The target is a DUF1330 domain-containing protein from Anaerofustis.

Target sequence: MSYYFIVNIYLKEKSKPEEYKDYIDLVKPIVEKYGGEYLVRTDEITYLTDDYTPDRIIIIRFKDIHSLNKCFDSKEYKQIENKRTGFVRSEAVVIGGSDENM

Starting nanobody, numbered sequentially along the chain: QVQLQESGGGLEQAGDSLRLSCAASGLSSFFNNLGWFRQAPGKEREFVAYISKGGGRTYYTNSVKGRFTISRDNAKNTVYLQMNSLKPEDTAVYYCARAIANLRLYDDEDYAYWGQGTQVTVSS

The two are predicted to dock like this:
Amino acid sequence: MSYYFIVNIYLKEKSKPEEYKDYIDLVKPIVEKYGGEYLVRTDEITYLTDDYTPDRIIIIRFKDIHSLNKCFDSKEYKQIENKRTGFVRSEAVVIGGSDENM
Amino acid sequence: QVQLQESGGGLEQAGDSLRLSCAASGLSSFFNNLGWFRQAPGKEREFVAYISKGGGRTYYTNSVKGRFTISRDNAKNTVYLQMNSLKPEDTAVYYCARAIANLRLYDDEDYAYWGQGTQVTVSS
């Protein structure tokens, strides 16, 4: 079973997207150190309904739920967390999915 | 470091009320869902209640529904368990725990970072 961490990002101020860039640059190596694989990280989004308008969508796969939890409980992540929470609103889920075809 | 500390346990009579508190620190912005478990002497630890980070989702084991209420105050980083209409069967050590990002809520294996527990004793 794989676990997918899915995050919708809403910029708090649309005119200043670069303040979030520091977090984006710092978080990827941390996630990868703990075994996370970025499947999606994009702002190229077409909105098909009016009520769902994230500025960025991130999908990270972990093979092991404990690795996912260790990543976001880590000292490294906590040291940069304010660079996300200070500039964006985040909505997130973790979902389970089979690696099996079908 | 995630740290959880329960308080508010004590000796009560059946029919009384008691409120437990769980002071939490070191929670992540994404993983901040908390639960209560209890363990009576000679029994396995069992799920009691769960609350999501925003407080919008709560779940209770059947034996406490209608009597216990879980709530939280995120400004104080504290989760509460209000226990009304206490029964002798509620006698246990009560533990606060942080849920891992798992698909289930009801087993102690779905939780990491446990408090040391607080004793609740209900006499008939």

All structures and binding effects here are computed predictions, and none has been measured.

What does S29E+F31P do in the nanobody's CDR1?

Prediction: The candidate is a much poorer predicted binder than the start, with no reliable pose. S29 hydrogen-bonds to target E81 and R84, while F31 packs against target F5, L68, F72 and V94. Glutamate may crowd E81 with negative charge, and proline removes an aromatic ring and constrains the loop. Either could be responsible.

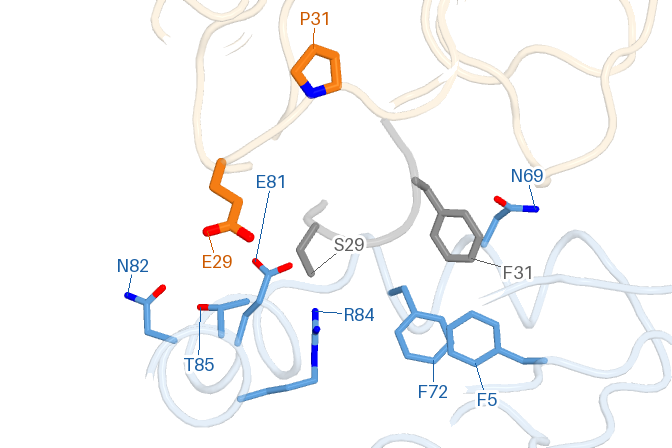
S29E+F31P laid onto the earlier pose near target F5, F72, E81 and R84, with old side chains gray, new ones orange and target residues blue. Each close-up shows one of several predicted models, with close polar atoms joined by dashes; some don't hold up in repeat predictions, and the text doesn't count them.

How does S28T+F31T fare in the same loop?

Prediction: This is a far poorer predicted binder, and its placement is uncertain. S28 only grazes target F72, D73 and E81, so the likelier cause is the small, polar threonine replacing F31 against a hydrophobic surface.

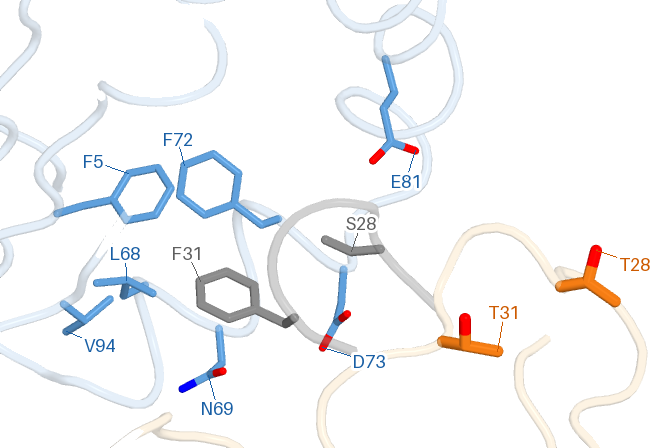
S28T+F31T laid onto the earlier pose near target F5, L68, F72 and D73.

What happens in CDR3 with I100Y+Y113A?

Prediction: The candidate is a comparable predicted binder, so the start remains the running best. I100 packs on target N69, and tyrosine keeps that contact while reaching I65 and hydrogen-bonding to H66. However, A113 gives up the hydrogen bond to target D73, and binder S29 stops packing on E81. Gains and losses may cancel.

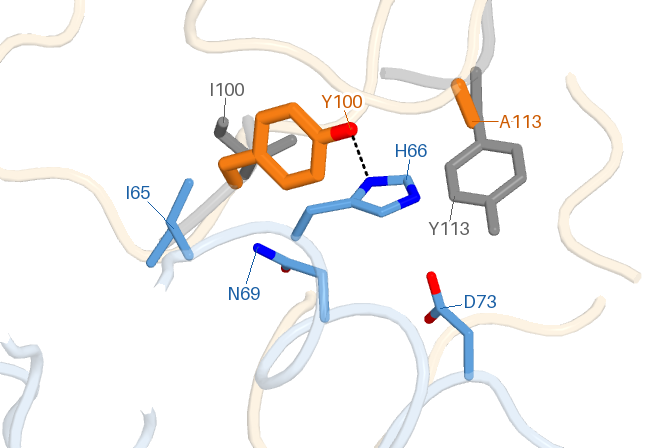
I100Y+Y113A beside target I65, H66, N69 and D73.

What about S29A alone?

Prediction: Alanine makes a poorer predicted binder, with no dependable pose. It lacks the serine hydroxyl, which suggests that side-chain hydrogen bonding near target E81 and R84 helps seat CDR1.

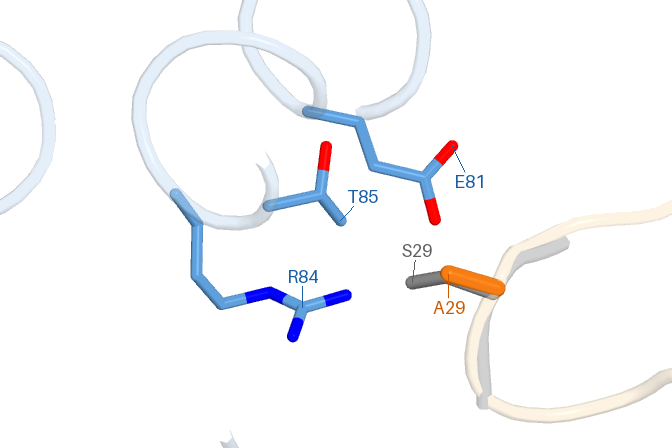
S29A beside target E81, R84 and T85.

Where does F31T+R104A lead?

Prediction: It gives a much poorer predicted binder that the model cannot place with confidence. R104, in CDR3, has no lasting target contact to lose. Suspicion again falls on removing F31 from target F5, L68, F72 and V94, although F31T is not tested alone.

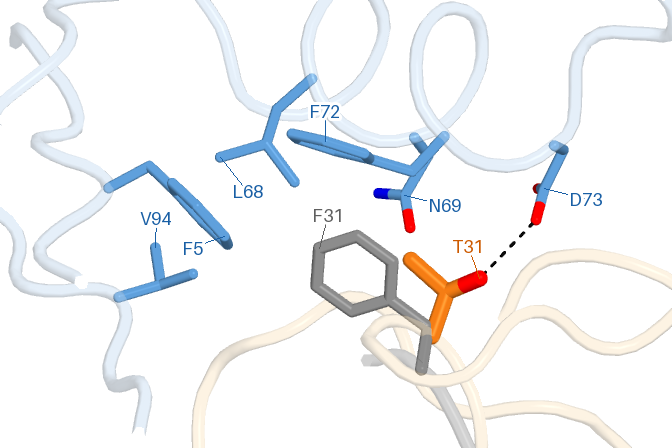
F31T near target F5, L68, F72 and V94.

How does S29D compare with the start?

Prediction: This candidate is a better predicted binder and becomes the running best. Aspartate keeps the backbone hydrogen bond to target E81, forms a salt bridge with R84, and packs on E81, R84 and T85. The charge pairing apparently outweighs both the nearby negative charge of E81 and the loss of binder F31's contact with V94.

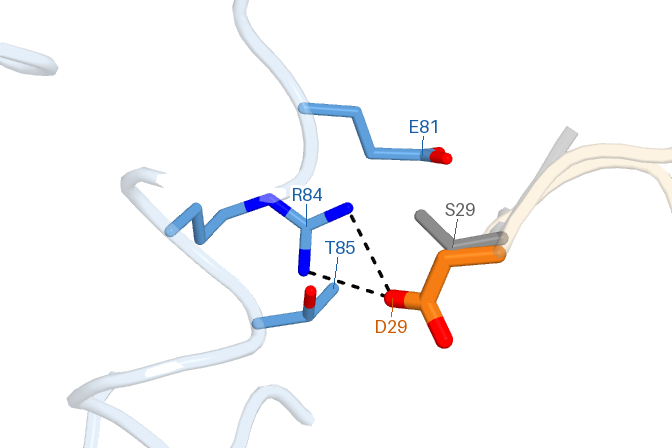
S29D beside target E81, R84 and T85.

With D29 in place, what does I100L+Y113W do?

Prediction: The pair yields a better predicted binder, and both substitutions are carried forward. Their own contacts explain little: leucine packs on target N69 as isoleucine does, and tryptophan only brushes D73, as tyrosine does in the D29 design. Elsewhere in CDR3, N102 gains a hydrogen bond to target N69 and L103 packs on V94. The loop may sit more favorably, but neither substitution can be credited alone.

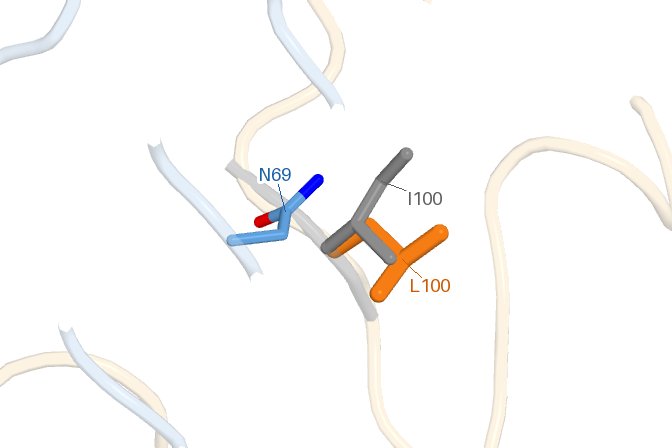
I100L beside target N69.

What comes of G26W in CDR1?

Prediction: The result is a poorer predicted binder than the running best. G26 makes only marginal contact with target K78, whereas W26 forms a backbone hydrogen bond to it. That gain does not explain the outcome, though the loop may prefer glycine's flexibility.

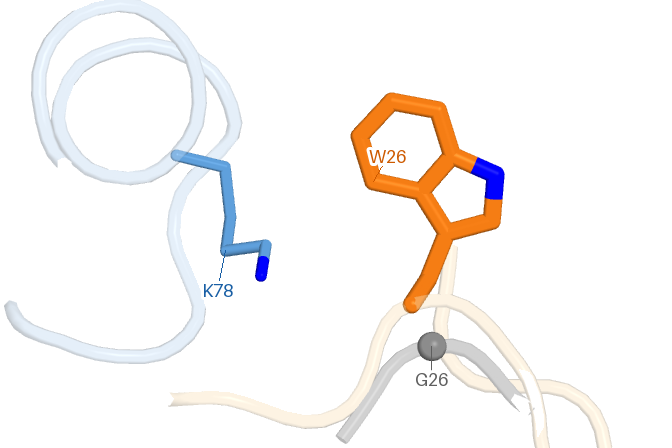
G26W beside target K78.

What if D29S+L100I restores those two starting residues?

Prediction: A much poorer predicted binder results. Serine hydrogen-bonds to target E81 and R84 but gives up the salt bridge and the packing on R84 and T85. I100 still meets target N69, yet binder N102 loses its bond there and L103 leaves Y3 and V94. Renewed contacts from G26 to target K78 and from F31 to V94 do not compensate. Given the earlier effect of S29D alone, losing aspartate probably contributes.

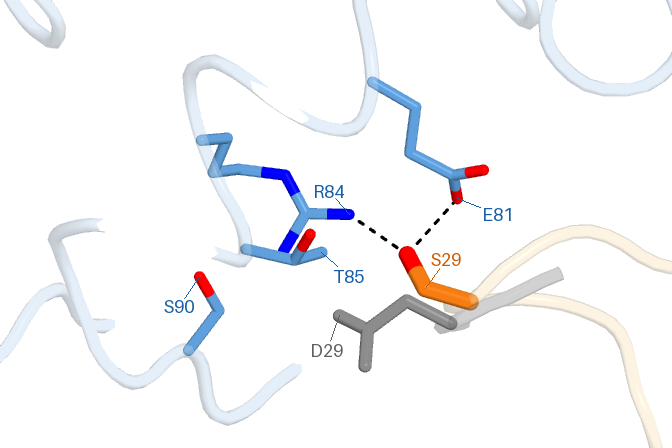
D29S beside target E81, R84, T85 and S90.

How does R98Y+L100R play out in CDR3?

Prediction: This is a far poorer predicted binder, lacking a trustworthy pose. Tyrosine cannot reproduce R98's salt bridge with target D73, and arginine puts a long, charged side chain where L100 packs on N69. The two effects cannot be separated.

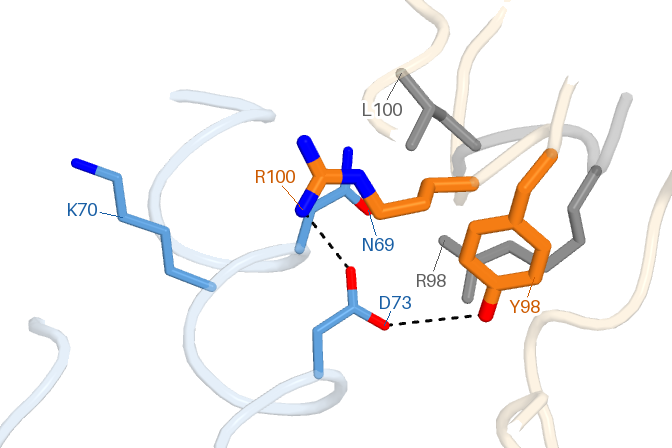
R98Y+L100R near target N69, K70 and D73.

And what of F31L+L100I?

Prediction: Together they make a better predicted binder, the new running best. F31 by now packs only on target F72, while leucine reaches both F72 and D73. Position 100 stays against N69. Binder F30 gains packing on F72 and G26 regains its backbone bond to K78, though N102 loses its bond to N69. A smaller hydrophobic residue at 31 may help CDR1 settle, but its effect is not isolated.

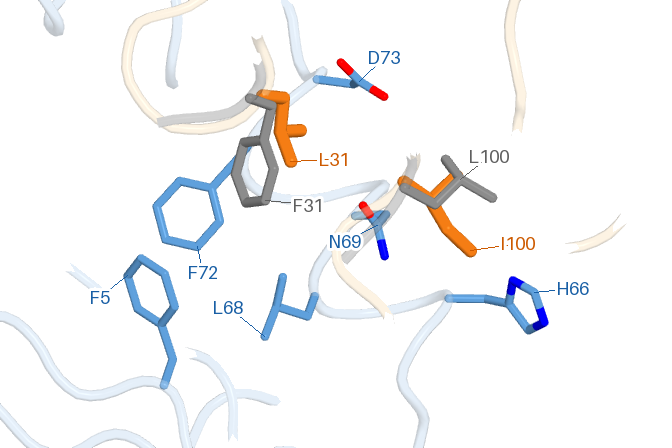
F31L+L100I near target L68, N69, F72 and D73.

What is the effect of A99S+E109P in CDR3?

Prediction: The candidate is a much poorer predicted binder. Neither position steadily touches the target before or after, yet the pose shifts. Binder F30 picks up target Y77, and L31 picks up L68 and N69, but A101 loses its backbone bond to N69 and L103 leaves Y3 and V94. The substitutions probably act indirectly, through loop shape.

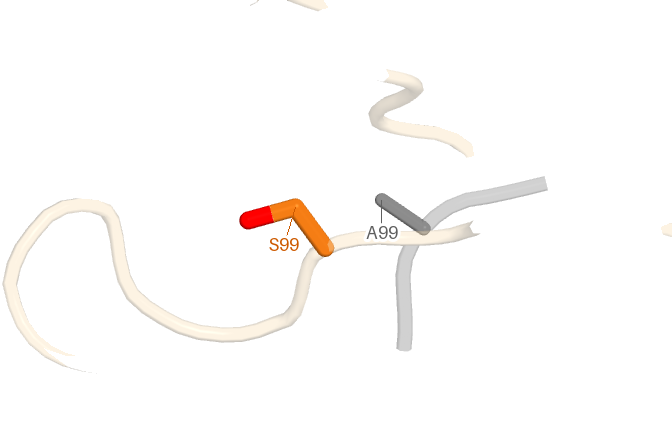
A99S, with no target residue close enough to be drawn.

How about F30N+L31F?

Prediction: It is a far poorer predicted binder, with no convincing placement. F30 nestles among target F5, V7, F72, R84, S90 and A92, a largely hydrophobic pocket that seems ill suited to asparagine. Phenylalanine also replaces L31 against F72 and D73, but earlier designs accommodate it, so F30N is the stronger suspect.

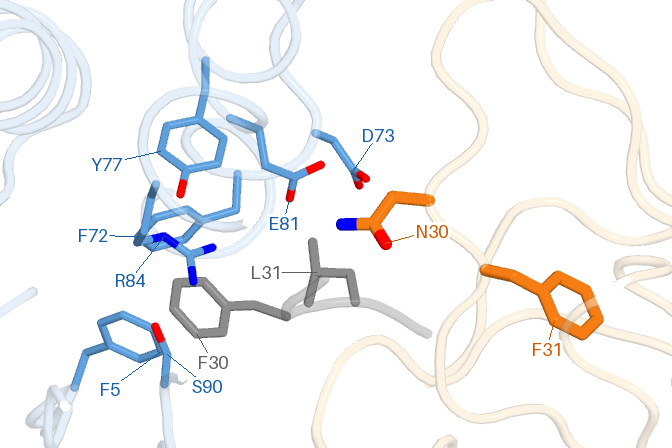
F30N+L31F laid onto the earlier pose near target F5, F72, D73 and R84.

What follows from D29Y+N102R?

Prediction: Here the nanobody is a much poorer predicted binder, and its pose is unresolved. Tyrosine removes D29's salt bridge with target R84 and adds bulk beside E81 and T85. N102, in CDR3, only skims target I65, although a longer arginine could also interfere.

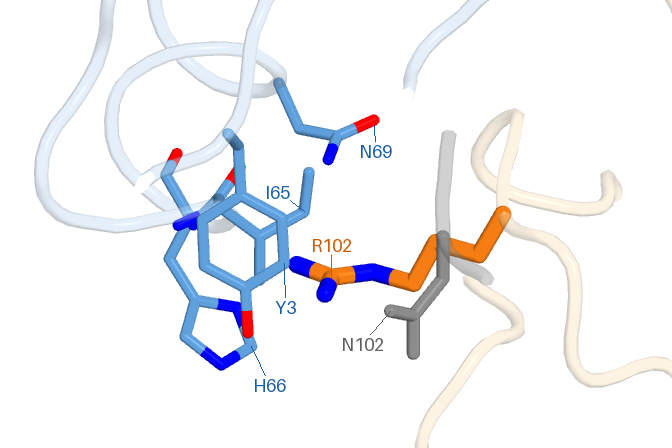
N102R laid onto the earlier pose near target Y3, I65, H66 and N69.

What does F30N do by itself?

Prediction: This one substitution makes a far poorer predicted binder, again without a reliable pose. The result supports reading F30 as an anchor, since a small amide probably cannot replace its ring against target F5, V7 and F72.

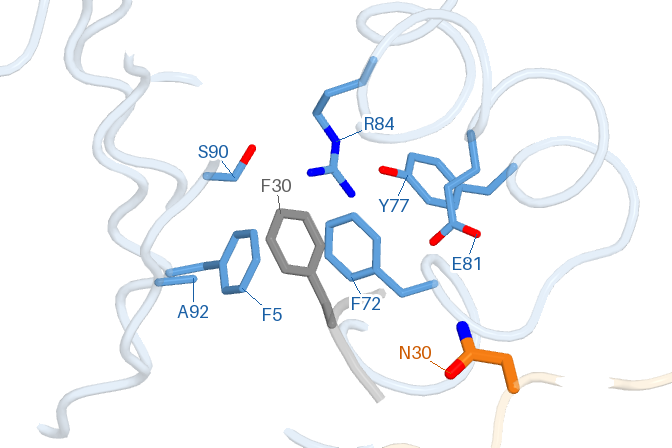
F30N laid onto the earlier pose near target F5, F72, R84 and A92.

How does D29S+L31T compare with the running best?

Prediction: It is a much poorer predicted binder that cannot be placed securely. Serine forfeits the charge pairing with target R84, and threonine offers less hydrophobic surface than L31 to F72. Both may contribute.

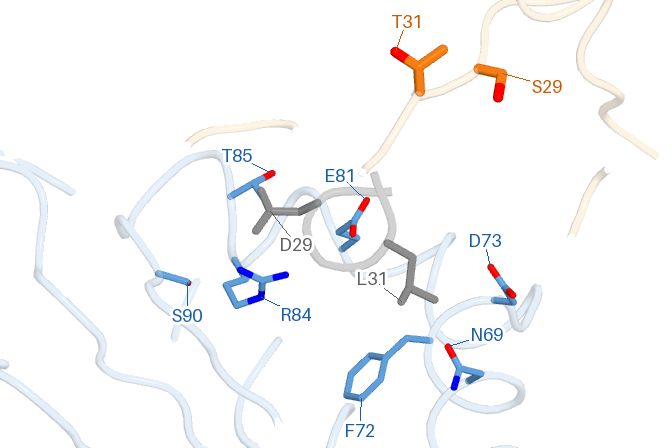
D29S+L31T laid onto the earlier pose near target F72, D73, E81 and R84.

What happens with D29H?

Prediction: Histidine alone gives a far poorer predicted binder, and no clear pose emerges. It can hydrogen-bond, but it is larger than aspartate and lacks the negative charge, so it probably fits less well beside target R84.

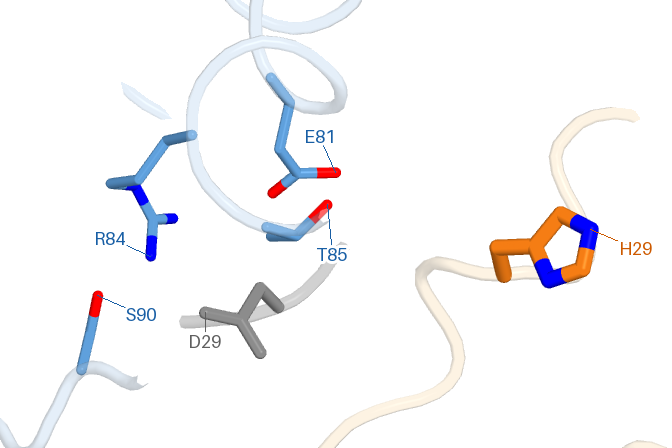
D29H laid onto the earlier pose near target E81, R84 and T85.

Where does F30L+R98K leave the design?

Prediction: The candidate is a much poorer predicted binder, with an uncertain pose. Leucine stays hydrophobic but may underfill the pocket at target F5, V7 and F72. Lysine stays positive but may not match arginine's geometry against target D73. Either conservative change could account for the result.

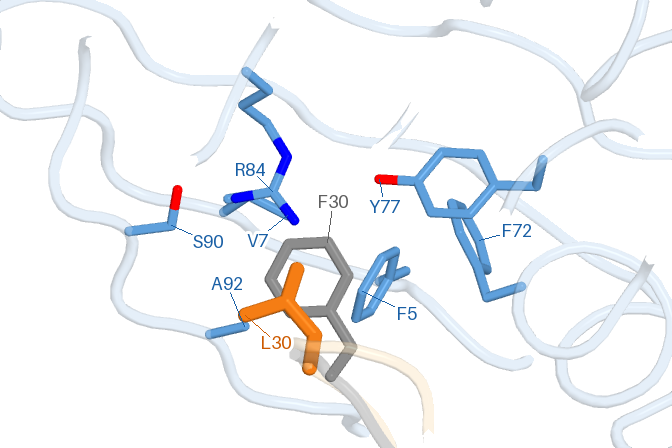
F30L near target F5, V7, F72 and A92.

The best design overall carries S29D+F31L+Y113W, with position 100 back at isoleucine. It is a far better predicted binder than the start, and its modelled interface is moderately confident.

Final sequence: QVQLQESGGGLEQAGDSLRLSCAASGLSDFLNNLGWFRQAPGKEREFVAYISKGGGRTYYTNSVKGRFTISRDNAKNTVYLQMNSLKPEDTAVYYCARAIANLRLYDDEDYAWWGQGTQVTVSS

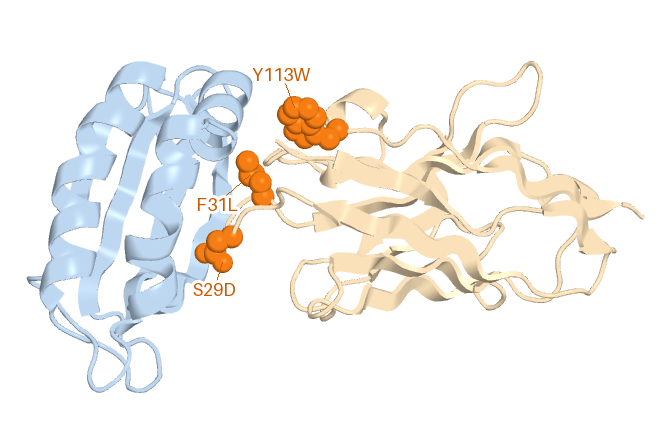
The final complex, with the target pale blue, the binder pale orange and side chains that differ from the start as orange spheres.

For this target, the predictions favor a CDR1 built around three residues: a compact, acidic D29 paired with target R84, an aromatic F30 in the pocket by target F5, V7 and F72, and a hydrophobic residue at 31 against F72, with leucine in the best design. Binder G26 adds a backbone bond to target K78.

In CDR3, they favor R98 opposite target D73, isoleucine or leucine at 100 against N69, and a loop shape that lets A101 bond to N69 and L103 lie on target Y3, V94, I95 and G96. W113 is retained without evidence of its separate benefit.

The predictions argue against tryptophan at 26, alanine or bulky rings at 29, and asparagine at 30. Threonine or proline at 31, replacements for R98, and substitutions that may reshape CDR3 also look risky, though these appear only in pairs.